# Fitting a minibinder to a DUF7674 family protein

How does a small helical protein grip a surface that mixes charged groups with greasy ones? The target, a DUF7674 family protein from Micromonosporaceae (possibly just one domain of it), poses this problem. Its site sets acids and arginines among leucines, valines and a methionine, so a binder has to cover nonpolar patches while leaving the nearby charges with partners or water. Every structure and outcome here is predicted by computer, and none has been measured.

Target sequence: MTTETEFVQAFVDRFPVLRPDYDDHVEDMGELLPHVIFGVGEGFTDRIVDAYLGDDDPLDWRSVLMFFEEHFDRGDRGIDEVLVTSFLDRLPWSNQPGYDLVDQLPEQLRTRFDLLRPTAGATRDS

Starting binder, 65 residues meeting the target through two helices: MPEARRRLYQRQAIIYKDVMADLRATIARYKAAGKPDSPRKIALVKRTLATFQGYLENVQGKLRQ

Predicted structure:
Amino acid sequence: MTTETEFVQAFVDRFPVLRPDYDDHVEDMGELLPHVIFGVGEGFTDRIVDAYLGDDDPLDWRSVLMFFEEHFDRGDRGIDEVLVTSFLDRLPWSNQPGYDLVDQLPEQLRTRFDLLRPTAGATRDS
Amino acid sequence: MPEARRRLYQRQAIIYKDVMADLRATIARYKAAGKPDSPRKIALVKRTLATFQGYLENVQGKLRQ
């Protein structure tokens, strides 16, 4: 079955503050598209970075990072691909607000981030 | 370039291609459904596809250096 879909549903179930965004996506698309819901427009990645920047946000970004780490590198290629391409690749660049969230990444996620960021370049100007 | 870096970029290109294949399959399903909102949904998925196309082109450019 589609483990990406199950992962996203488990994520939203664990963090119910995301449910309005999830429901809007499903109503707009008629289905859940994991790579779209994370990264297009006001996707989950932007929401997580916003929670990091806003100390009193009901989304517990520390628990989100631990939830991602618990699922990452467990032999599920679908989950790993969502987290790499739609979360890690979309994190802020070093000249943008929220980049300090990178320093909070748990070990496996941080290792993959460090490998990827040289691919996209050190700083994005445009 | 170092061999380990080249293998990283090759692996990353495969990941981007896999995601893009899923997005193209989604576009195809929406075209076949032919519903009134299909053009809007296709446009949204195409924007995501374009993002990944950019990632793929960047990493492929690195591999040619």

Each round mutates the best binder so far, called the reference, and is compared with it.

## 1. Y16F and T51A

What happens when the binder loses a hydroxyl on each helix? The pair is predicted to be tolerated, with little change. Phe16 rests against target Thr85 as Tyr16 does, but cannot hydrogen-bond to target Asp89. Ala51 gives up only a glancing contact with target Arg90. Neither lost interaction seems essential, and the starting binder remains the reference.

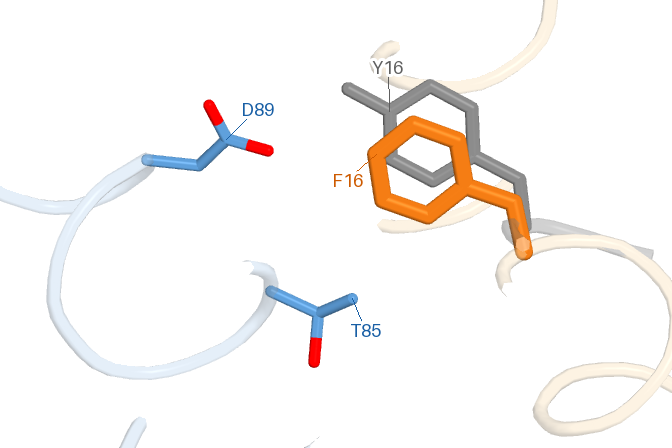
Y16F beside target Thr85 and Asp89, with the old side chain gray, the new one orange and target residues blue. Throughout, dashed lines are the polar contacts of just the one model drawn; the text counts only contacts that most of the models share.

## 2. T26D and Y30W

How does the first helix fare with an added acid and a larger ring? The calculation disfavors the pair, and the binder cannot be placed reliably. In the reference, binder Thr26 lies against target Leu33, while Tyr30 covers target Met29 and hydrogen-bonds to its backbone and to Glu31. Aspartate may be a poor neighbor for leucine, or tryptophan too bulky, but the two effects cannot be separated.

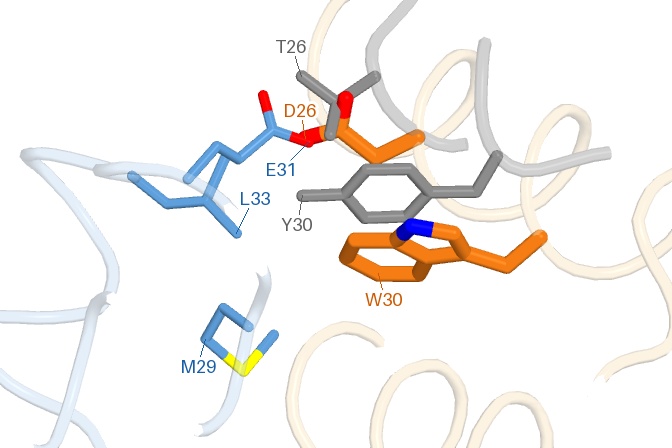
Y30W and T26D with target Met29, Glu31 and Leu33.

## 3. Y16H and Y30L

Can histidine and leucine stand in for two binder tyrosines? Together they are predicted to be severely damaging, leaving the binding arrangement uncertain. Tyr16's contacts with target Thr85 and Asp89 are at stake, as are Tyr30's with target Met29 and Glu31. Leucine's side chain cannot hydrogen-bond, and histidine is smaller and more polar than tyrosine. Either could be responsible.

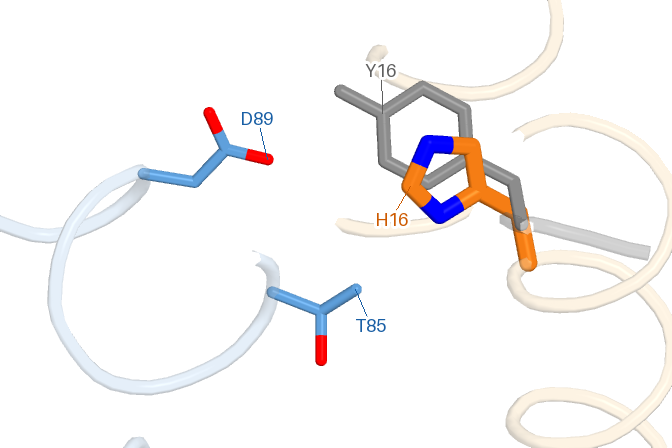
Y16H near target Thr85 and Asp89.

## 4. I15H

What does a polar ring do in place of the binder's Ile15? It is predicted to be tolerated, without a clear gain. His15 keeps isoleucine's packing against target Glu81 and adds a hydrogen bond to it. Elsewhere, binder Arg5 meets target Pro118, Gln12 bonds to target Asp89, and Thr51 meets target Val40. New hydrogen bonds often just replace bonds to water, which may explain the even result. The reference stands.

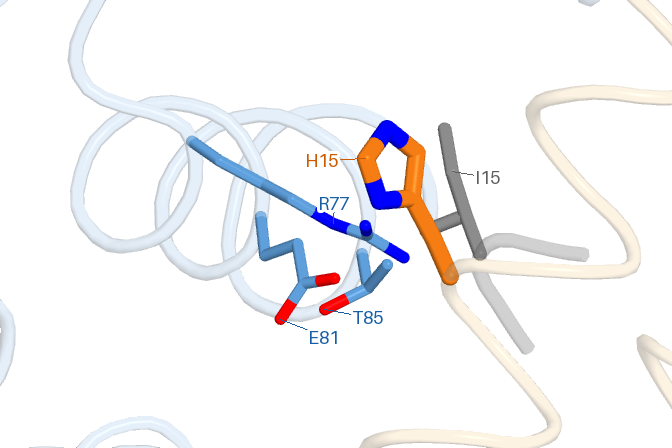
I15H among target Arg77, Glu81 and Thr85.

## 5. L8S and R40H

What follows from shortening a side chain at each end of the interface? This combination is disfavored by the calculation and yields no trustworthy placement. Binder Leu8 normally makes a hydrophobic contact with target Leu115, and Arg40 donates a hydrogen bond to the backbone of target Asp28. Serine offers little greasy surface and histidine has less reach, so both are plausible culprits.

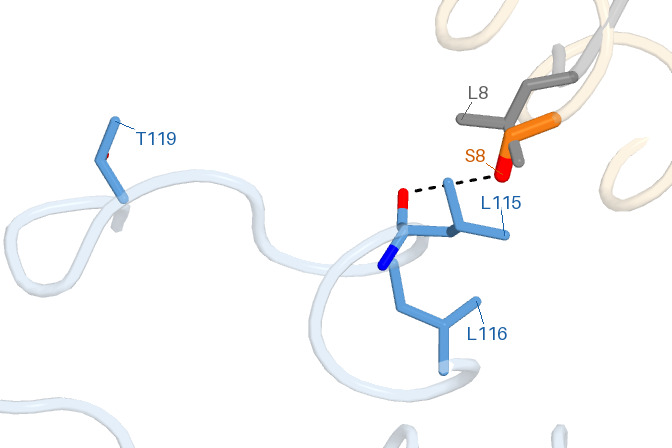
L8S with target Leu115, Leu116 and Thr119.

## 6. K41E and F52I

How does the second helix respond to a charge reversal and the loss of a ring? The prediction is that the pair is damaging, with no well-defined complex. Binder Lys41 lies along target Met29 and bonds to its backbone, while Phe52 leans on target Thr85. Glutamate cannot donate that bond and brings negative charge toward an acidic stretch. The altered shape at position 52 may also contribute.

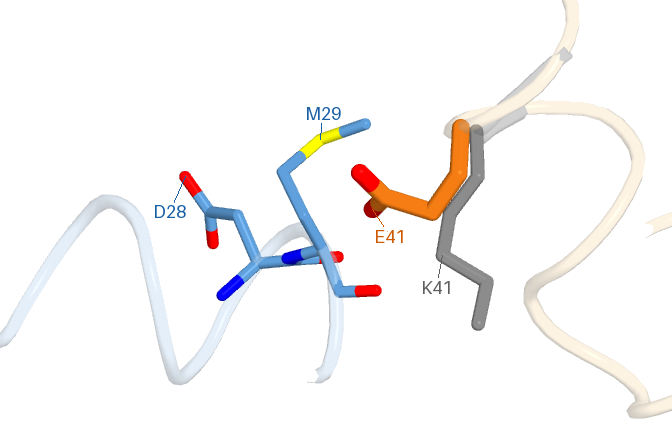
K41E, laid onto the earlier design's pose, with target Asp28 and Met29.

## 7. Y55H

Does the size of the ring at binder position 55 matter? Histidine comes out as neutral in the calculation. It sits against target Asp89 just as tyrosine does, suggesting that a smaller ring can supply this contact. The reference keeps Tyr55.

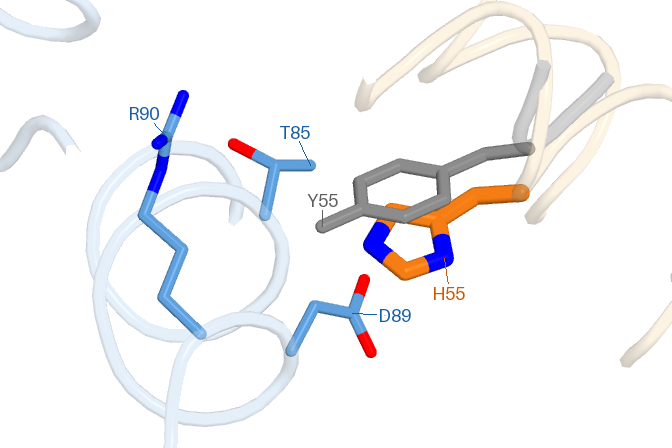
Y55H beside target Thr85, Asp89 and Arg90.

## 8. R29H

Can histidine do the job of the binder's Arg29? The swap is predicted to be damaging, and the binder's position becomes uncertain. Arg29 forms a salt bridge with Glu31 in a target loop. Histidine is shorter and mostly uncharged at neutral pH, so the likely cause is the loss of that ion pair.

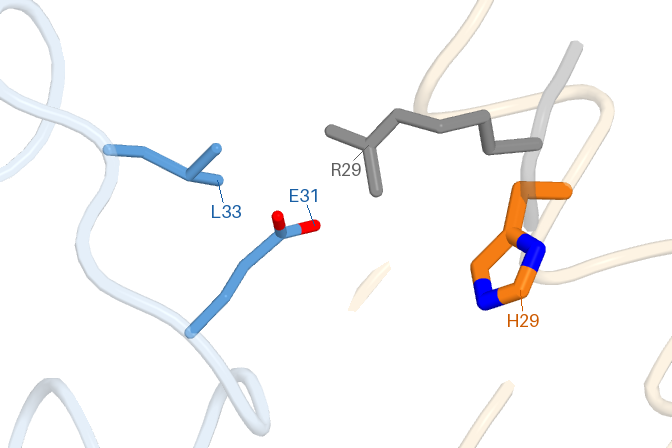
R29H near target Glu31 and Leu33.

## 9. N58L

What comes of a greasy side chain late in the second helix? The calculation is indifferent to it. Binder Asn58 has no lasting target contact, and Leu58 only grazes target Thr119, Ala120 and Thr123. Binder Arg11 also comes close to the like-charged target Arg112. The new contacts are probably too light to help, and the mutation is not kept.

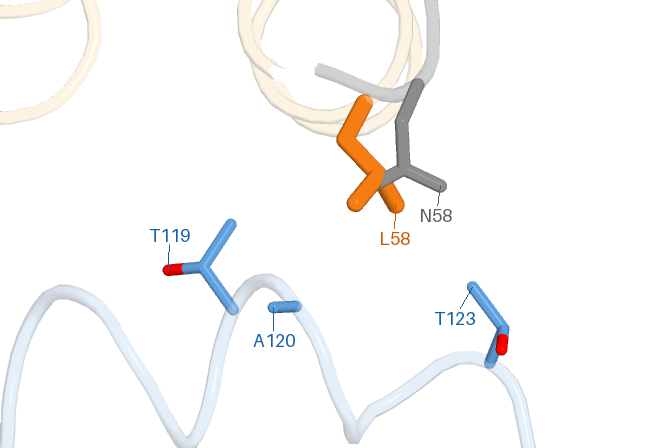
N58L with target Thr119, Ala120 and Thr123.

## 10. K35L and Y55F

What if the binder's loop loses a charge while its second helix loses a hydroxyl? The pair is favored by the calculation and becomes the new reference. Position 35 has no persistent target contact as either lysine or leucine, and Phe55 rests on target Asp89 as Tyr55 does. These contacts do not explain the gain, and neither mutation can be credited alone.

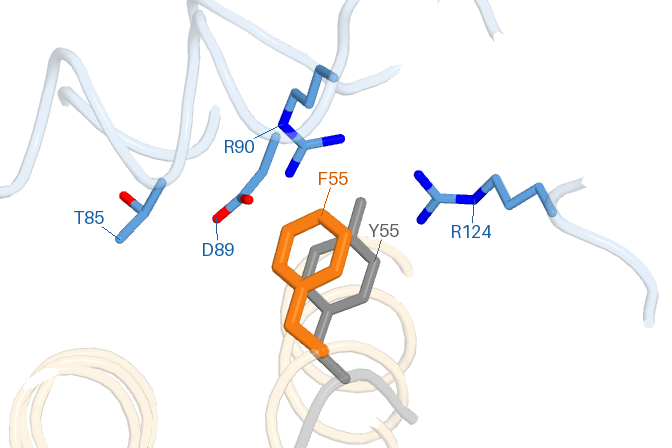
Y55F among target Thr85, Asp89, Arg90 and Arg124.

## 11. R29Y

How does tyrosine perform at binder position 29? The calculation strongly disfavors it and finds no dependable placement. Tyrosine can donate a hydrogen bond, but cannot reproduce arginine's salt bridge to target Glu31. Taken with histidine in round 8, this suggests a need for a long, positively charged side chain.

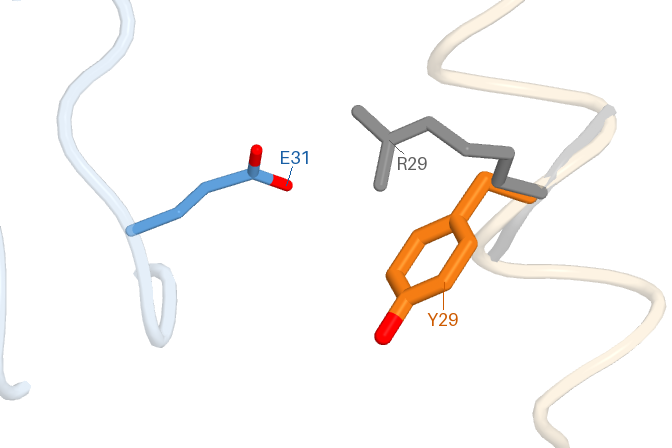
R29Y, laid onto the earlier design's pose, with target Glu31.

## 12. I15M

What does a longer, flexible side chain achieve at binder position 15? Methionine is predicted to be tolerated, leaving the reference as it is. It extends isoleucine's contact with target Glu81 to Val84 and Thr85. The cost of ordering a flexible chain may cancel the benefit of broader packing.

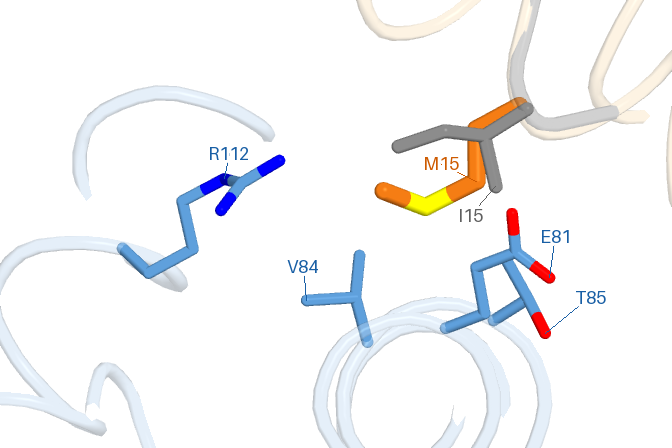
I15M with target Glu81, Val84, Thr85 and Arg112.

## 13. K41N

Can a neutral hydrogen-bond donor replace the binder's Lys41? Asparagine is predicted to be highly damaging, and the complex is left unresolved. Lysine both covers target Met29 and reaches its backbone. Asparagine is much shorter and has no charge to complement the nearby acids, so reach, charge or both appear to matter.

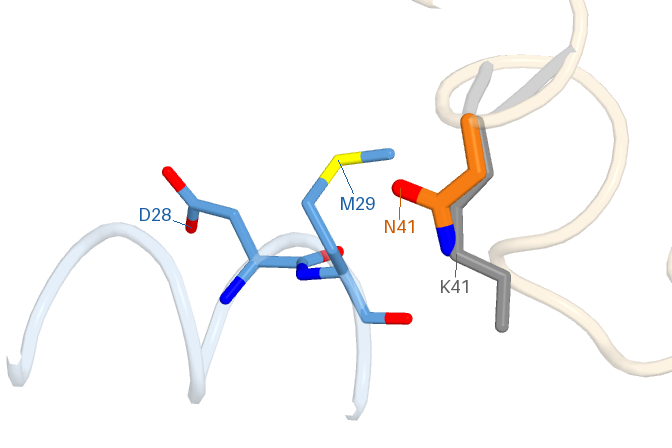
K41N, laid onto the earlier design's pose, with target Asp28 and Met29.

## 14. R29H and K41R

What happens when binder position 29 becomes histidine and position 41 becomes arginine? The pair is heavily disfavored by the calculation, with no reliable binding geometry. Histidine presumably forfeits the salt bridge to target Glu31, and it was already damaging alone in round 8. Arginine preserves the charge of Lys41 beside target Met29 but has a bulkier tip. Its own effect cannot be read from this pair.

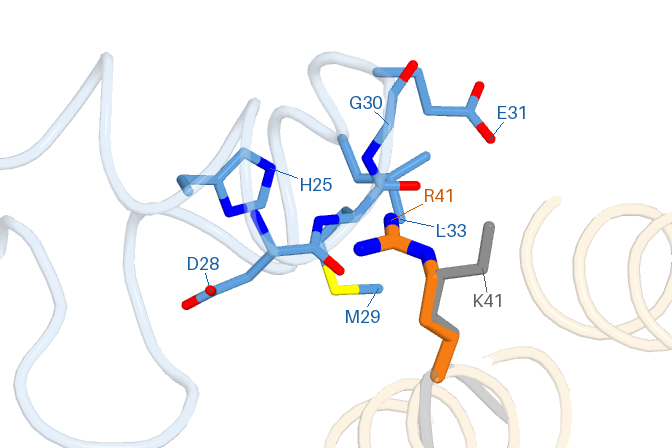
K41R, laid onto the earlier design's pose, with target Asp28, Met29, Gly30 and Glu31 among the residues drawn.

## 15. L23A

What is the effect of trimming the binder's Leu23 to alanine? The mutation is predicted to be very damaging. Leucine only brushes target Val36, and alanine has no steady target contact. So small a loss hardly explains the result. Leu23 may instead support the packing between the binder's own helices.

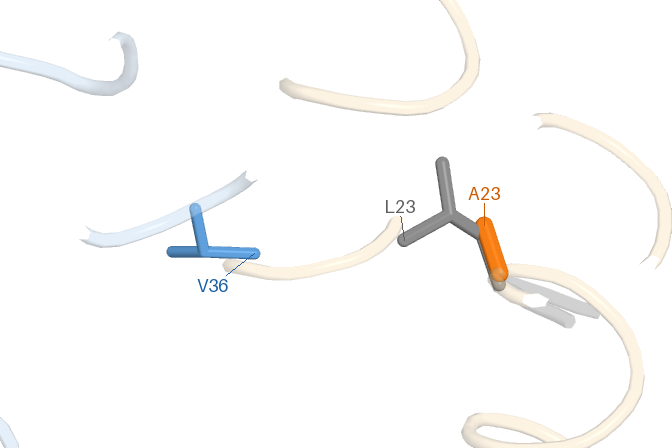
L23A near target Val36.

## 16. I15E

How does an acid fare at binder position 15? It is sharply disfavored by the calculation. Glu15 trades isoleucine's packing on target Glu81 for a salt bridge with target Arg112, and binder Leu8 loses contact with target Leu116. Since histidine and methionine are tolerated, the likely problem is negative charge near Glu81. A new salt bridge need not repay what it disrupts.

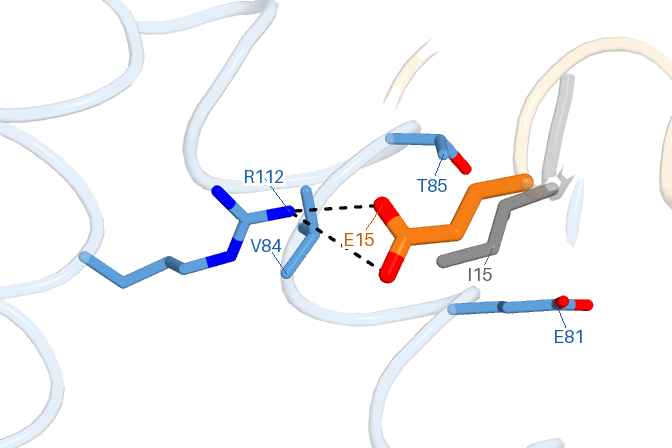
I15E among target Glu81, Val84, Thr85 and Arg112.

## 17. V45A

What is the effect of trimming the binder's Val45 to alanine? This is predicted to be highly advantageous, and the variant becomes the reference. Valine just grazes target Met29 and Leu33, whereas alanine makes no lasting target contact, and the binder shifts on the target.

Binder Ala4 now meets target Leu115, Tyr9 bonds to the backbone of target Leu116, and Arg11 approaches the like-charged target Arg77. The binder gives up Gln12's packing on target Leu116, Tyr16's bond to target Asp89 and Thr26's contact with target Leu33. Removing valine's bulk may let the helices settle into a better overall fit.

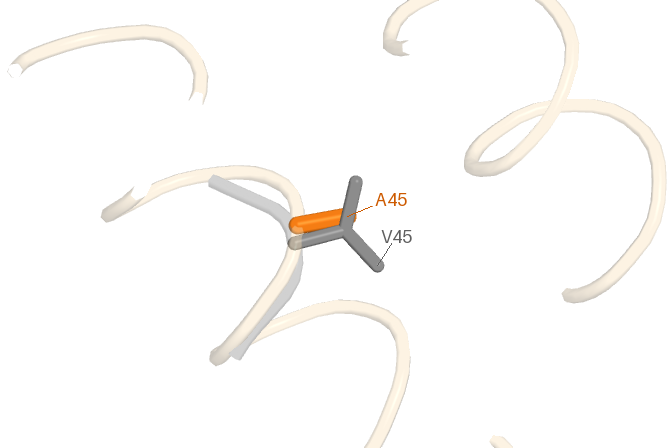
V45A, with the old binder laid onto the new pose and no target residue close enough to draw.

## 18. Y30H and F55Y

How does the shifted interface respond to two ring exchanges? They are predicted to be tolerated, with no clear advantage, so the reference stays. Binder His30 keeps Tyr30's bond to the backbone of target Asp28, but loses the packing there and the bond to target Gly30. Binder Tyr55 lies against target Arg90 as Phe55 does and adds a bond to the backbone of target Gly39. Binder Phe52 loses contact with target His35. The gains and losses may offset each other.

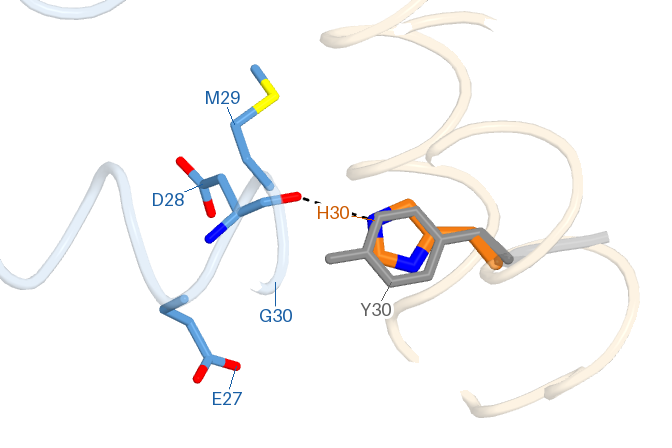
Y30H with target Glu27, Asp28, Met29 and Gly30.

## What this target wants from a binder

The best design is the round 17 variant, carrying K35L, V45A and Y55F. The calculation favors it over the start by a wide margin and models its interface with confidence.

Final binder: MPEARRRLYQRQAIIYKDVMADLRATIARYKAAGLPDSPRKIALAKRTLATFQGFLENVQGKLRQ

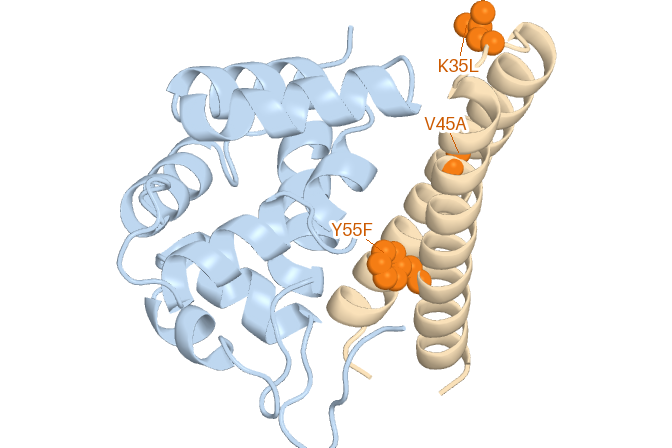
The final complex, with the target pale blue, the binder pale orange and side chains that differ from the start as orange spheres.

The predictions favor long, positively charged side chains facing the target's acidic stretch from Glu27 to Glu31. In the final model, binder Arg29 pairs with target Glu31, Arg40 with Asp28, and Lys41 with Glu27. The evidence is firmest for Arg29 and Lys41, where single neutral replacements are damaging.

Elsewhere the model relies largely on packing. Binder Leu8 covers target Leu115 and Leu116, and Phe52 lies against target His35, Val36 and Val40, though neither is tested alone. Binder position 15, against target His35, Glu81 and Thr85, suits isoleucine, methionine or histidine, at least before the shift. Rings at binder positions 16, 30 and 55 allow some variation, although the pairs containing Trp30 or Leu30 are disfavored.

The calculation also favors keeping leucine at binder position 23 and a small alanine at 45, so lightly contacting positions deserve attention. It argues against an acid at 15, loss of positive charge at 29 or 41, and assuming that an extra contact will improve the design.